Mutating a minibinder against a DMP19 domain protein

The target is the DNA mimic protein DMP19 C-terminal domain-containing protein from Bacteroidota.

Target sequence: MEFLPIIEKDKFEGQSDKDWDFIYTILEPYQHAIDEVEDENVILDQLCDDQHTLLIYDALYGQVTNGGFLQLIHNGYGPFVFDPVFIEDLERWSLNATAELLKEANVIYLNHKDYLEEERDLREFSALCKHFKEFEPFDDLFYEMMEDEVSRFRKYIEDHIAEFAKIV

Starting binder: MSVAELILEVAERLSKEEKERLLEYLATSAVAHTDDDELAEKIIDFVEENVGSVDEEVIEEFAEILEELDSMPIRVAVENFLRRR

Here is the predicted structure of the unmutated complex.
């Protein structure tokens, strides 16, 4: 039905200057709850639209900043990140630059989806990275934008905090 | 602090299974960020040789290999791994 974590106020101490420290304090109980179940859909089916956006953005950020859009797709996140619903939600959160980036990158993803989503071991993934360079401009742009966009992401969460957690 | 020192500090707190996931996670990031074919091959060979037996000594040796890369992407990867594992 619905999932809403309770977070103690003192968990936010010492975090005023670091956006991801704040964001991960919000995310931690979600990740914990998902880890406690065998089927993550038990938790995911209880989330509202904004809570889904929170989790998908975290995956987007973590994958692209670690190994680019190629890694994101390699690890199975393409269908979630390039979903039009998620991109529309980013616009609703005022992350319009990220939404536009994803729309353009999605053209490449859809044109090559079957190829990009083939299962690959590390050696095969490394070879893909050497030959498939079409995502590099988008990876670069994501890095250039990420501090400003993360700040907007945090601001939305702060402005709508009751949707993400009950602070006690 | 160097990339190697950061990785070792994080790894001290990890279980054996978590060390294995850290190695694989960082290896994926490393091969994605290098155009140096010799370095990529060295990373891949190291991972393949140590699957299933990743301990603190393996992580220490791997961290030394990763010092040849630009440090910022690896630092971001370590932070993300720690927060998302």
């Amino acid at each position: 039905m619905e999932f809403l974590p309770i977070i103690e106020k003192d968990k936010f101490e010492g975090q005023s200057d670091k956006d991801w420290d704040f964001i991960y304090t919000i995310l931690e109980p979600y990740q914990h709850a998902i880890d406690e179940v065998e089927d993550e859909n038990v938790i995911l089916d209880q989330l509202c639209d904004d809570q889904h956006t929170l989790l998908i953005y975290d995956a987007l950020y973590g994958q692209v900043t670690n190994g680019g859009f190629l890694q994101l797709i390699h690890n199975g996140y393409g269908p979630f990140v390039f979903d039009p619903v998620f991109i529309e939600d980013l616009e609703r959160w005022s992350l319009n630059a990220t939404a536009e980036l994803l729309k353009e990158a999605n053209v490449i993803y859809l044109n090559h989806k079957d190829y990009l989503e083939e299962e690959r071991d590390l050696r095969e993934f490394s070879a893909l990275c050497k030959h498939f360079k079409e995502f590099e401009p988008f990876d670069d742009l994501f890095y250039e934008m990420m501090e400003d966009e993360v700040s907007r992401f945090r601001k939305y969460i702060e402005d709508h905090i009751a949707e993400f957690a009950k602070i006690v | 602090m160097s990339v190697a020192e950061l990785i070792l500090e994080v790894a001290e707190r990890l279980s054996k299974e978590e060390k294995e996931r850290l190695l694989e996670y960082l290896a994926t990031s490393a091969v994605a960020h290098t155009d140096d074919d010799e370095l990529a091959e060295k990373i891949i060979d190291f991972v393949e040789e140590n699957v299933g037996s990743v301990d603190e000594e393996v992580i220490e040796e791997f961290a030394e290999i990763l010092e040849e890369l630009d440090s910022m992407p690896i630092r971001v990867a370590v932070e993300n791994f720690l927060r998302r594992r």

All structures and binding changes here are computed predictions, not laboratory measurements.

1. The A27L/V76I/A77I/R85Y mutant and the incumbent, initially the starting binder, are predicted to bind about equally: true or false? False; the mutant fares far worse. The original residues, in helices 2 and 5 and at the tail, only graze target L122, T65, N66 and D35. The mutant cannot be placed reliably on the target, so contacts cannot explain the loss.

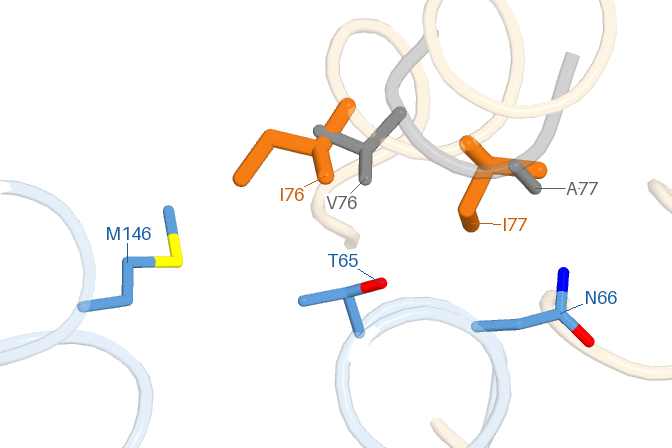
V76I and A77I near target T65 and N66, with old side chains gray, new ones orange and target residues blue. Throughout, dashed lines are the polar contacts of just the one model drawn; the description keeps to bonds found in a majority of the models.

2. Is the A32R/A77L mutant going to bind worse? Yes, far worse, by prediction. In helix 2, R32 keeps alanine's contact with target G67, reaches C129 and forms a salt bridge with D139, while binder L77 settles against target N66. The added contacts bring no net benefit, perhaps because one or both sites lack room.

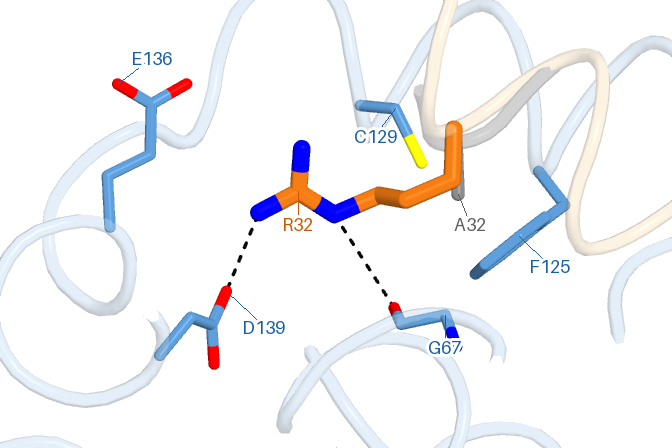
A32R near target G67, C129 and D139.

3. Would the M72K mutant outcompete the incumbent? Plausibly not; they are predicted to be evenly matched, and the incumbent stays. This helix 5 methionine only brushes target M146, and lysine finds no lasting partner, so little seems to be at stake.

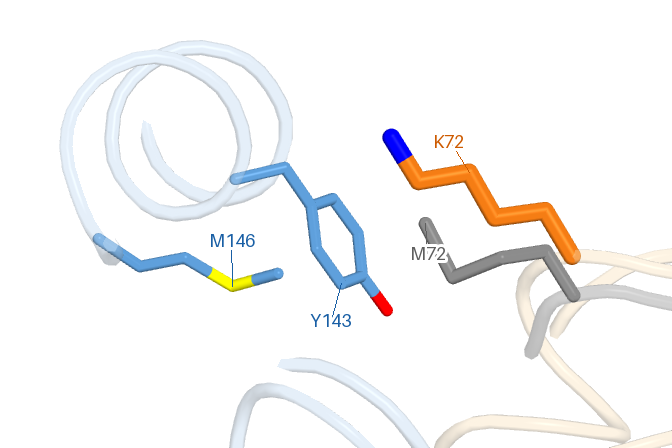
M72K near target Y143 and M146.

4. Would A32M hurt how the binder sticks? Yes, it is predicted to hurt. Methionine touches target C129 as well as G67, but binder V31 loses contact with target F125, and binder H33 loses its hydrogen bond to the target's N66 backbone. A longer side chain here probably displaces its helix 2 neighbors.

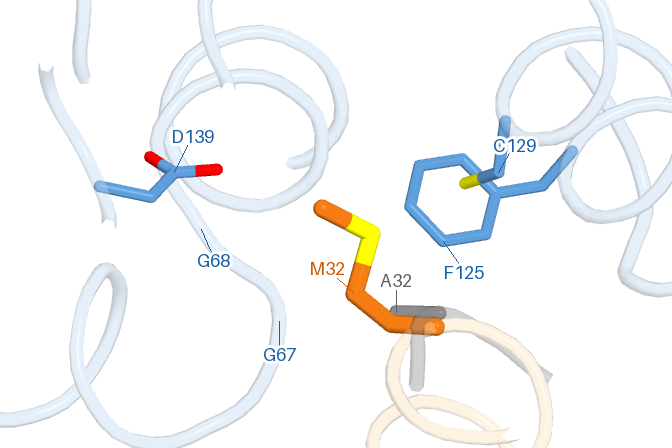
A32M near target G67, F125 and C129.

5. How would binding shift with T28L, V31I, A32N and L82G? It is predicted to weaken. In helix 2, L28 still meets target Q71 and F125, I31 trades target F125 for L122, and N32 stays on target G67. Crowding at position 32 may contribute, as may glycine loosening helix 5 away from the interface.

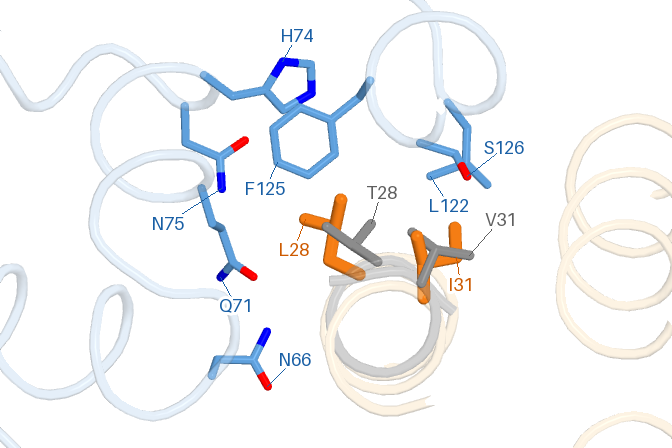
T28L and V31I near target Q71, L122, F125 and S126.

6. The E48R/R84E mutant is expected to match the incumbent: true or false? False; its predicted binding is worse. E48 in helix 3 pairs with target R123, and R84 in helix 5 with target D58. Reversing both charges replaces these salt bridges with like-charge neighbors, which probably repel.

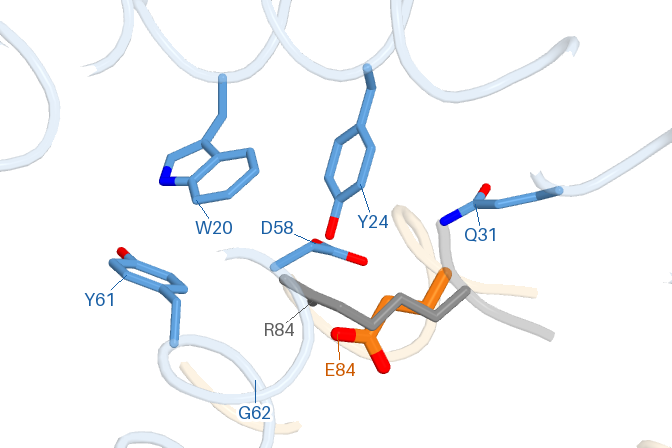
R84E near target Y24, D58 and G62.

7. Is the Y25L/D35Y/E48L/R85S mutant going to bind worse? No, about equally in the prediction, so the incumbent stays. L25 in helix 2 keeps contact with target N66, loop residue Y35 hydrogen-bonds to target E136, and terminal S85 has no steady partner. L48 gives up the salt bridge to target R123, which is apparently either dispensable or compensated for.

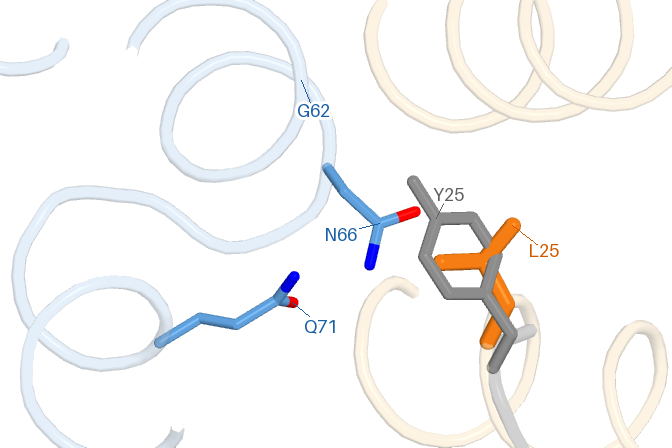
Y25L near target G62, N66 and Q71.

8. Would the A27G/A32H/E56D/M72K mutant outcompete the incumbent? No, it is predicted to lose heavily, and its placement is too uncertain to read contacts. M72K alone is neutral, and E56 in helix 4 lies off the interface. Suspicion therefore falls on helix 2, with its bulky H32 and flexible G27.

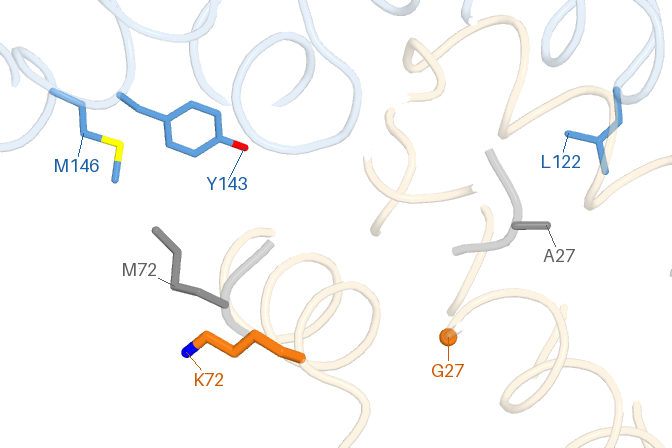
M72K and A27G near target L122, Y143 and M146, with the mutant laid onto the incumbent's pose.

9. Would S29A hurt the binder's grip? No, it is actually predicted to help, and this mutant becomes the incumbent. The helix 2 serine hydrogen-bonds to the side chain and backbone of target N66, whereas alanine simply rests against it. Contacts do not explain the gain; alanine may help by favoring the helix and being easier to bury than a hydroxyl.

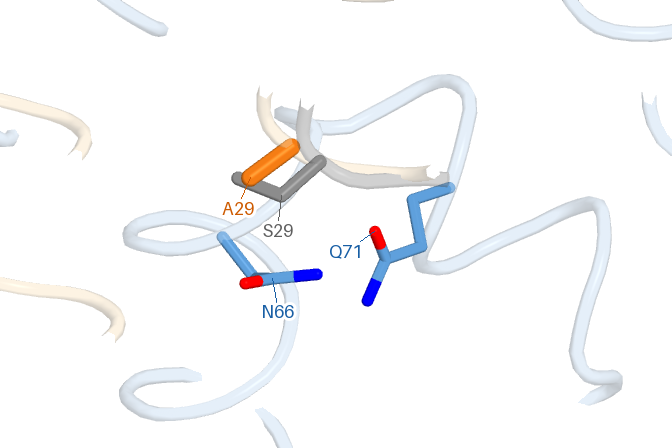
S29A near target N66 and Q71.

10. How would binding shift with H33A, I44Q, A77H and R84Y? It is expected to weaken greatly. Binder Q44 gains hydrogen bonds to target R123 and S126, and binder H77 to target N66, while binder Y84 swaps the salt bridge with target D58 for further hydrogen bonds. However, binder positions 25 and 33 lose their bonds to target N66, and binder T34 its bond to target K130. Disturbed seating of helix 2 may outweigh the gains.

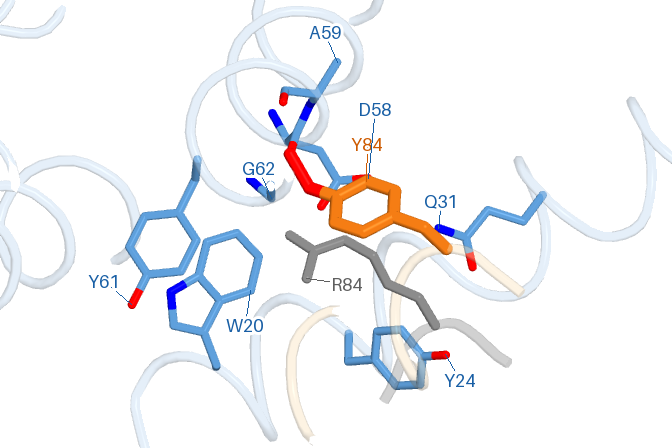
R84Y near target D58, A59 and G62.

11. The Y25H/A77S mutant and the incumbent are predicted to bind about equally: true or false? False; the mutant does better and takes over. H25 keeps tyrosine's contacts with target N66 and adds a side-chain hydrogen bond, while S77 bonds to the same residue from helix 5. Polar partners plausibly suit this asparagine's amide, though neither mutation is tested alone.

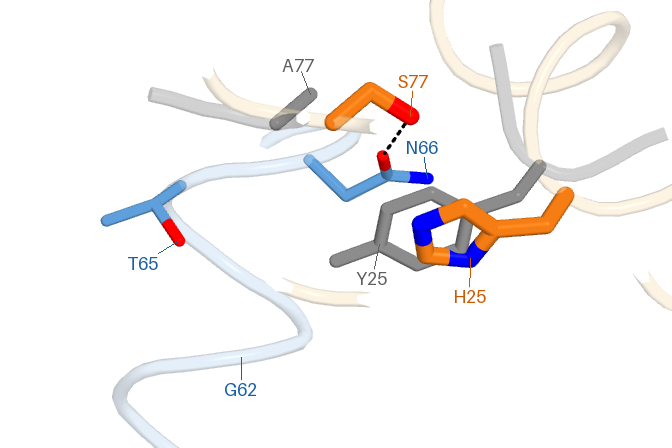
Y25H and A77S near target G62, T65 and N66.

12. Is the R84M mutant going to bind worse? No, its computed binding is about equal, and the incumbent stays. Methionine gives up arginine's salt bridge to target D58 and its contact with G62, merely skimming Q31. That salt bridge seems to contribute little, perhaps because water competes for both charges.

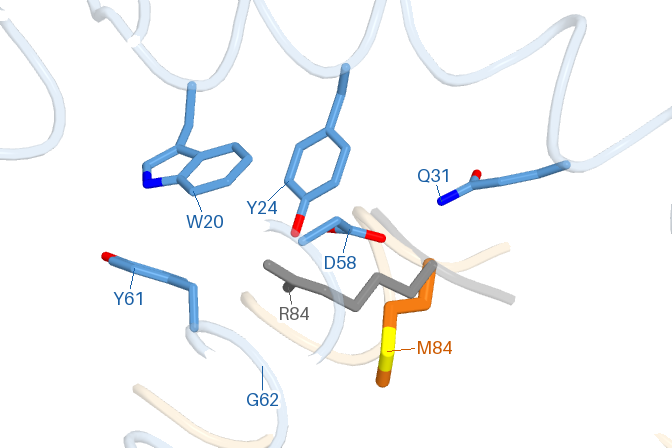
R84M near target Q31, D58 and G62.

13. Would the H25S/R84Q mutant outcompete the incumbent? No, it is expected to lose. S25 retains the hydrogen bonds to target N66 but lacks the ring's close packing, and Q84 leaves target D58 for Y24. Since R84M also abandons D58 without evident cost, the missing ring is the likelier cause.

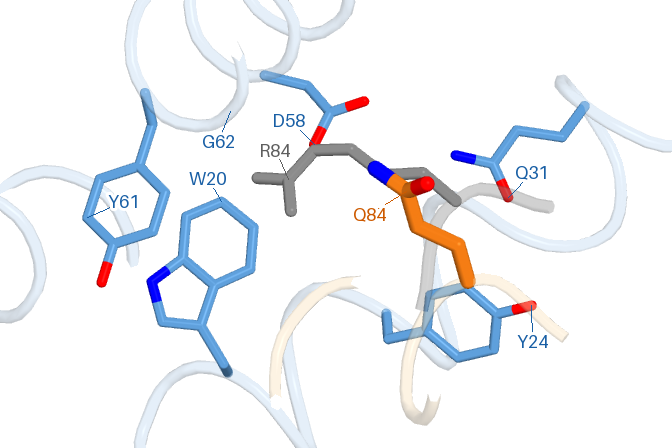
R84Q near target Y24 and D58.

14. Would T28H, I44V, E67L and V76I hurt how the binder sticks? No, they are predicted to help, and all four enter the incumbent. H28 in helix 2 exchanges target Q71 for L122 while keeping F125, and I76 in helix 5 nestles against target T65 and Y143, where valine hardly reaches T65. V44 in helix 3 keeps target L122 and R123, and L67 in helix 4 makes no lasting contact. Snugger packing may explain the gain, but no single mutation can be credited.

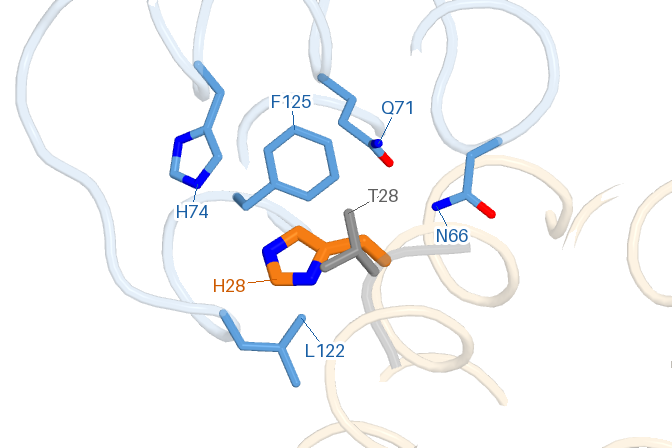
T28H near target Q71, L122 and F125.

15. How would binding shift with V44I and N80D? It is predicted to weaken. The restored I44 adds contact with target S126, but D80 in helix 5 loses asparagine's hydrogen bonds to target T65 and the G62 backbone. Charged aspartate cannot donate a side-chain hydrogen bond, which makes N80D the stronger suspect.

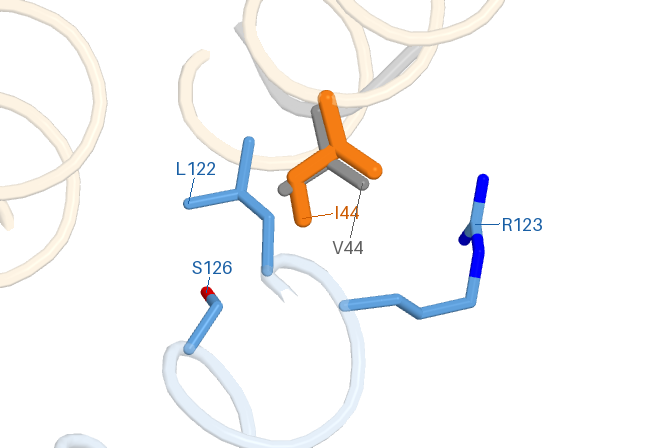
V44I near target L122, R123 and S126.

16. The D36L/A40Y/E41K/D45G mutant is expected to match the incumbent: true or false? False; its predicted binding is far worse. Loop position 36 remains off the interface and Y40 reaches target K130, but helix 3 loses the salt bridges from E41 and D45 to target R123. Removing these acids probably matters, and glycine may also destabilize the helix.

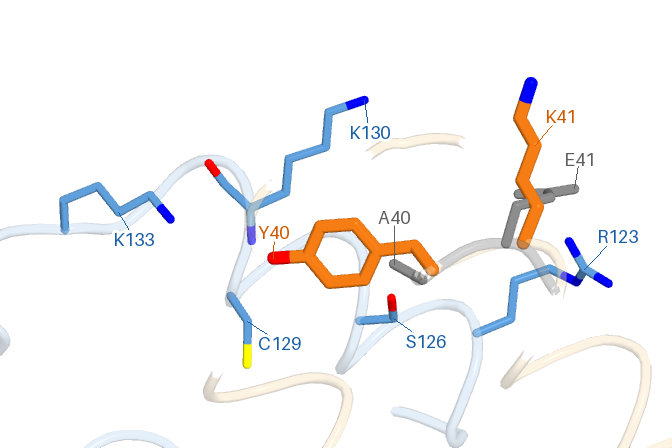
A40Y and E41K near target R123, S126 and K130.

The best design is mutant 14, which carries Y25H, T28H, S29A, I44V, E67L, V76I and A77S. It is predicted to bind far better than the starting binder, with a confidently modelled interface.

Final binder: MSVAELILEVAERLSKEEKERLLEHLAHAAVAHTDDDELAEKIVDFVEENVGSVDEEVIEEFAEILLELDSMPIRISVENFLRRR

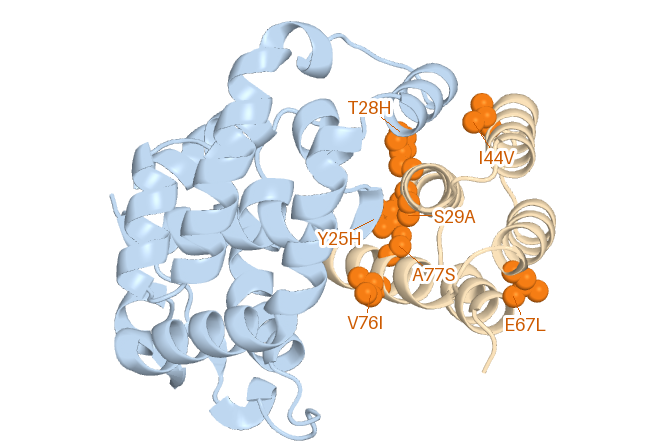
The final complex, with the target pale blue, the binder pale orange and side chains that differ from the start as orange spheres.

What does this target want from a binder? The predictions favor surrounding target N66 from helices 2 and 5: a hydrogen-bonding ring at binder position 25, alanine at 29, histidine at 33 and a small hydroxyl at 77. Nearby, they favor an amide at binder position 80 for target G62 and T65, and a branched hydrophobic residue at 76 for target T65 and Y143. Binder H28, V31, V44 and V47 cover the hydrophobic patch at target L122 and F125, while acids at 41, 45 and 48 face target R123. Among the gains, only S29A is isolated; the others come in combinations.

The predictions disfavor enlarging binder A32 against target G67, since every mutant that does so fares worse. Bulk at 77, aspartate at 80 and reversed charges facing target R123 or D58 also appear only in losing mutants, though always alongside other mutations. Position 72 tolerates lysine and position 84 methionine. Extra contacts are a poor guide when they come at the expense of the fit of helix 2.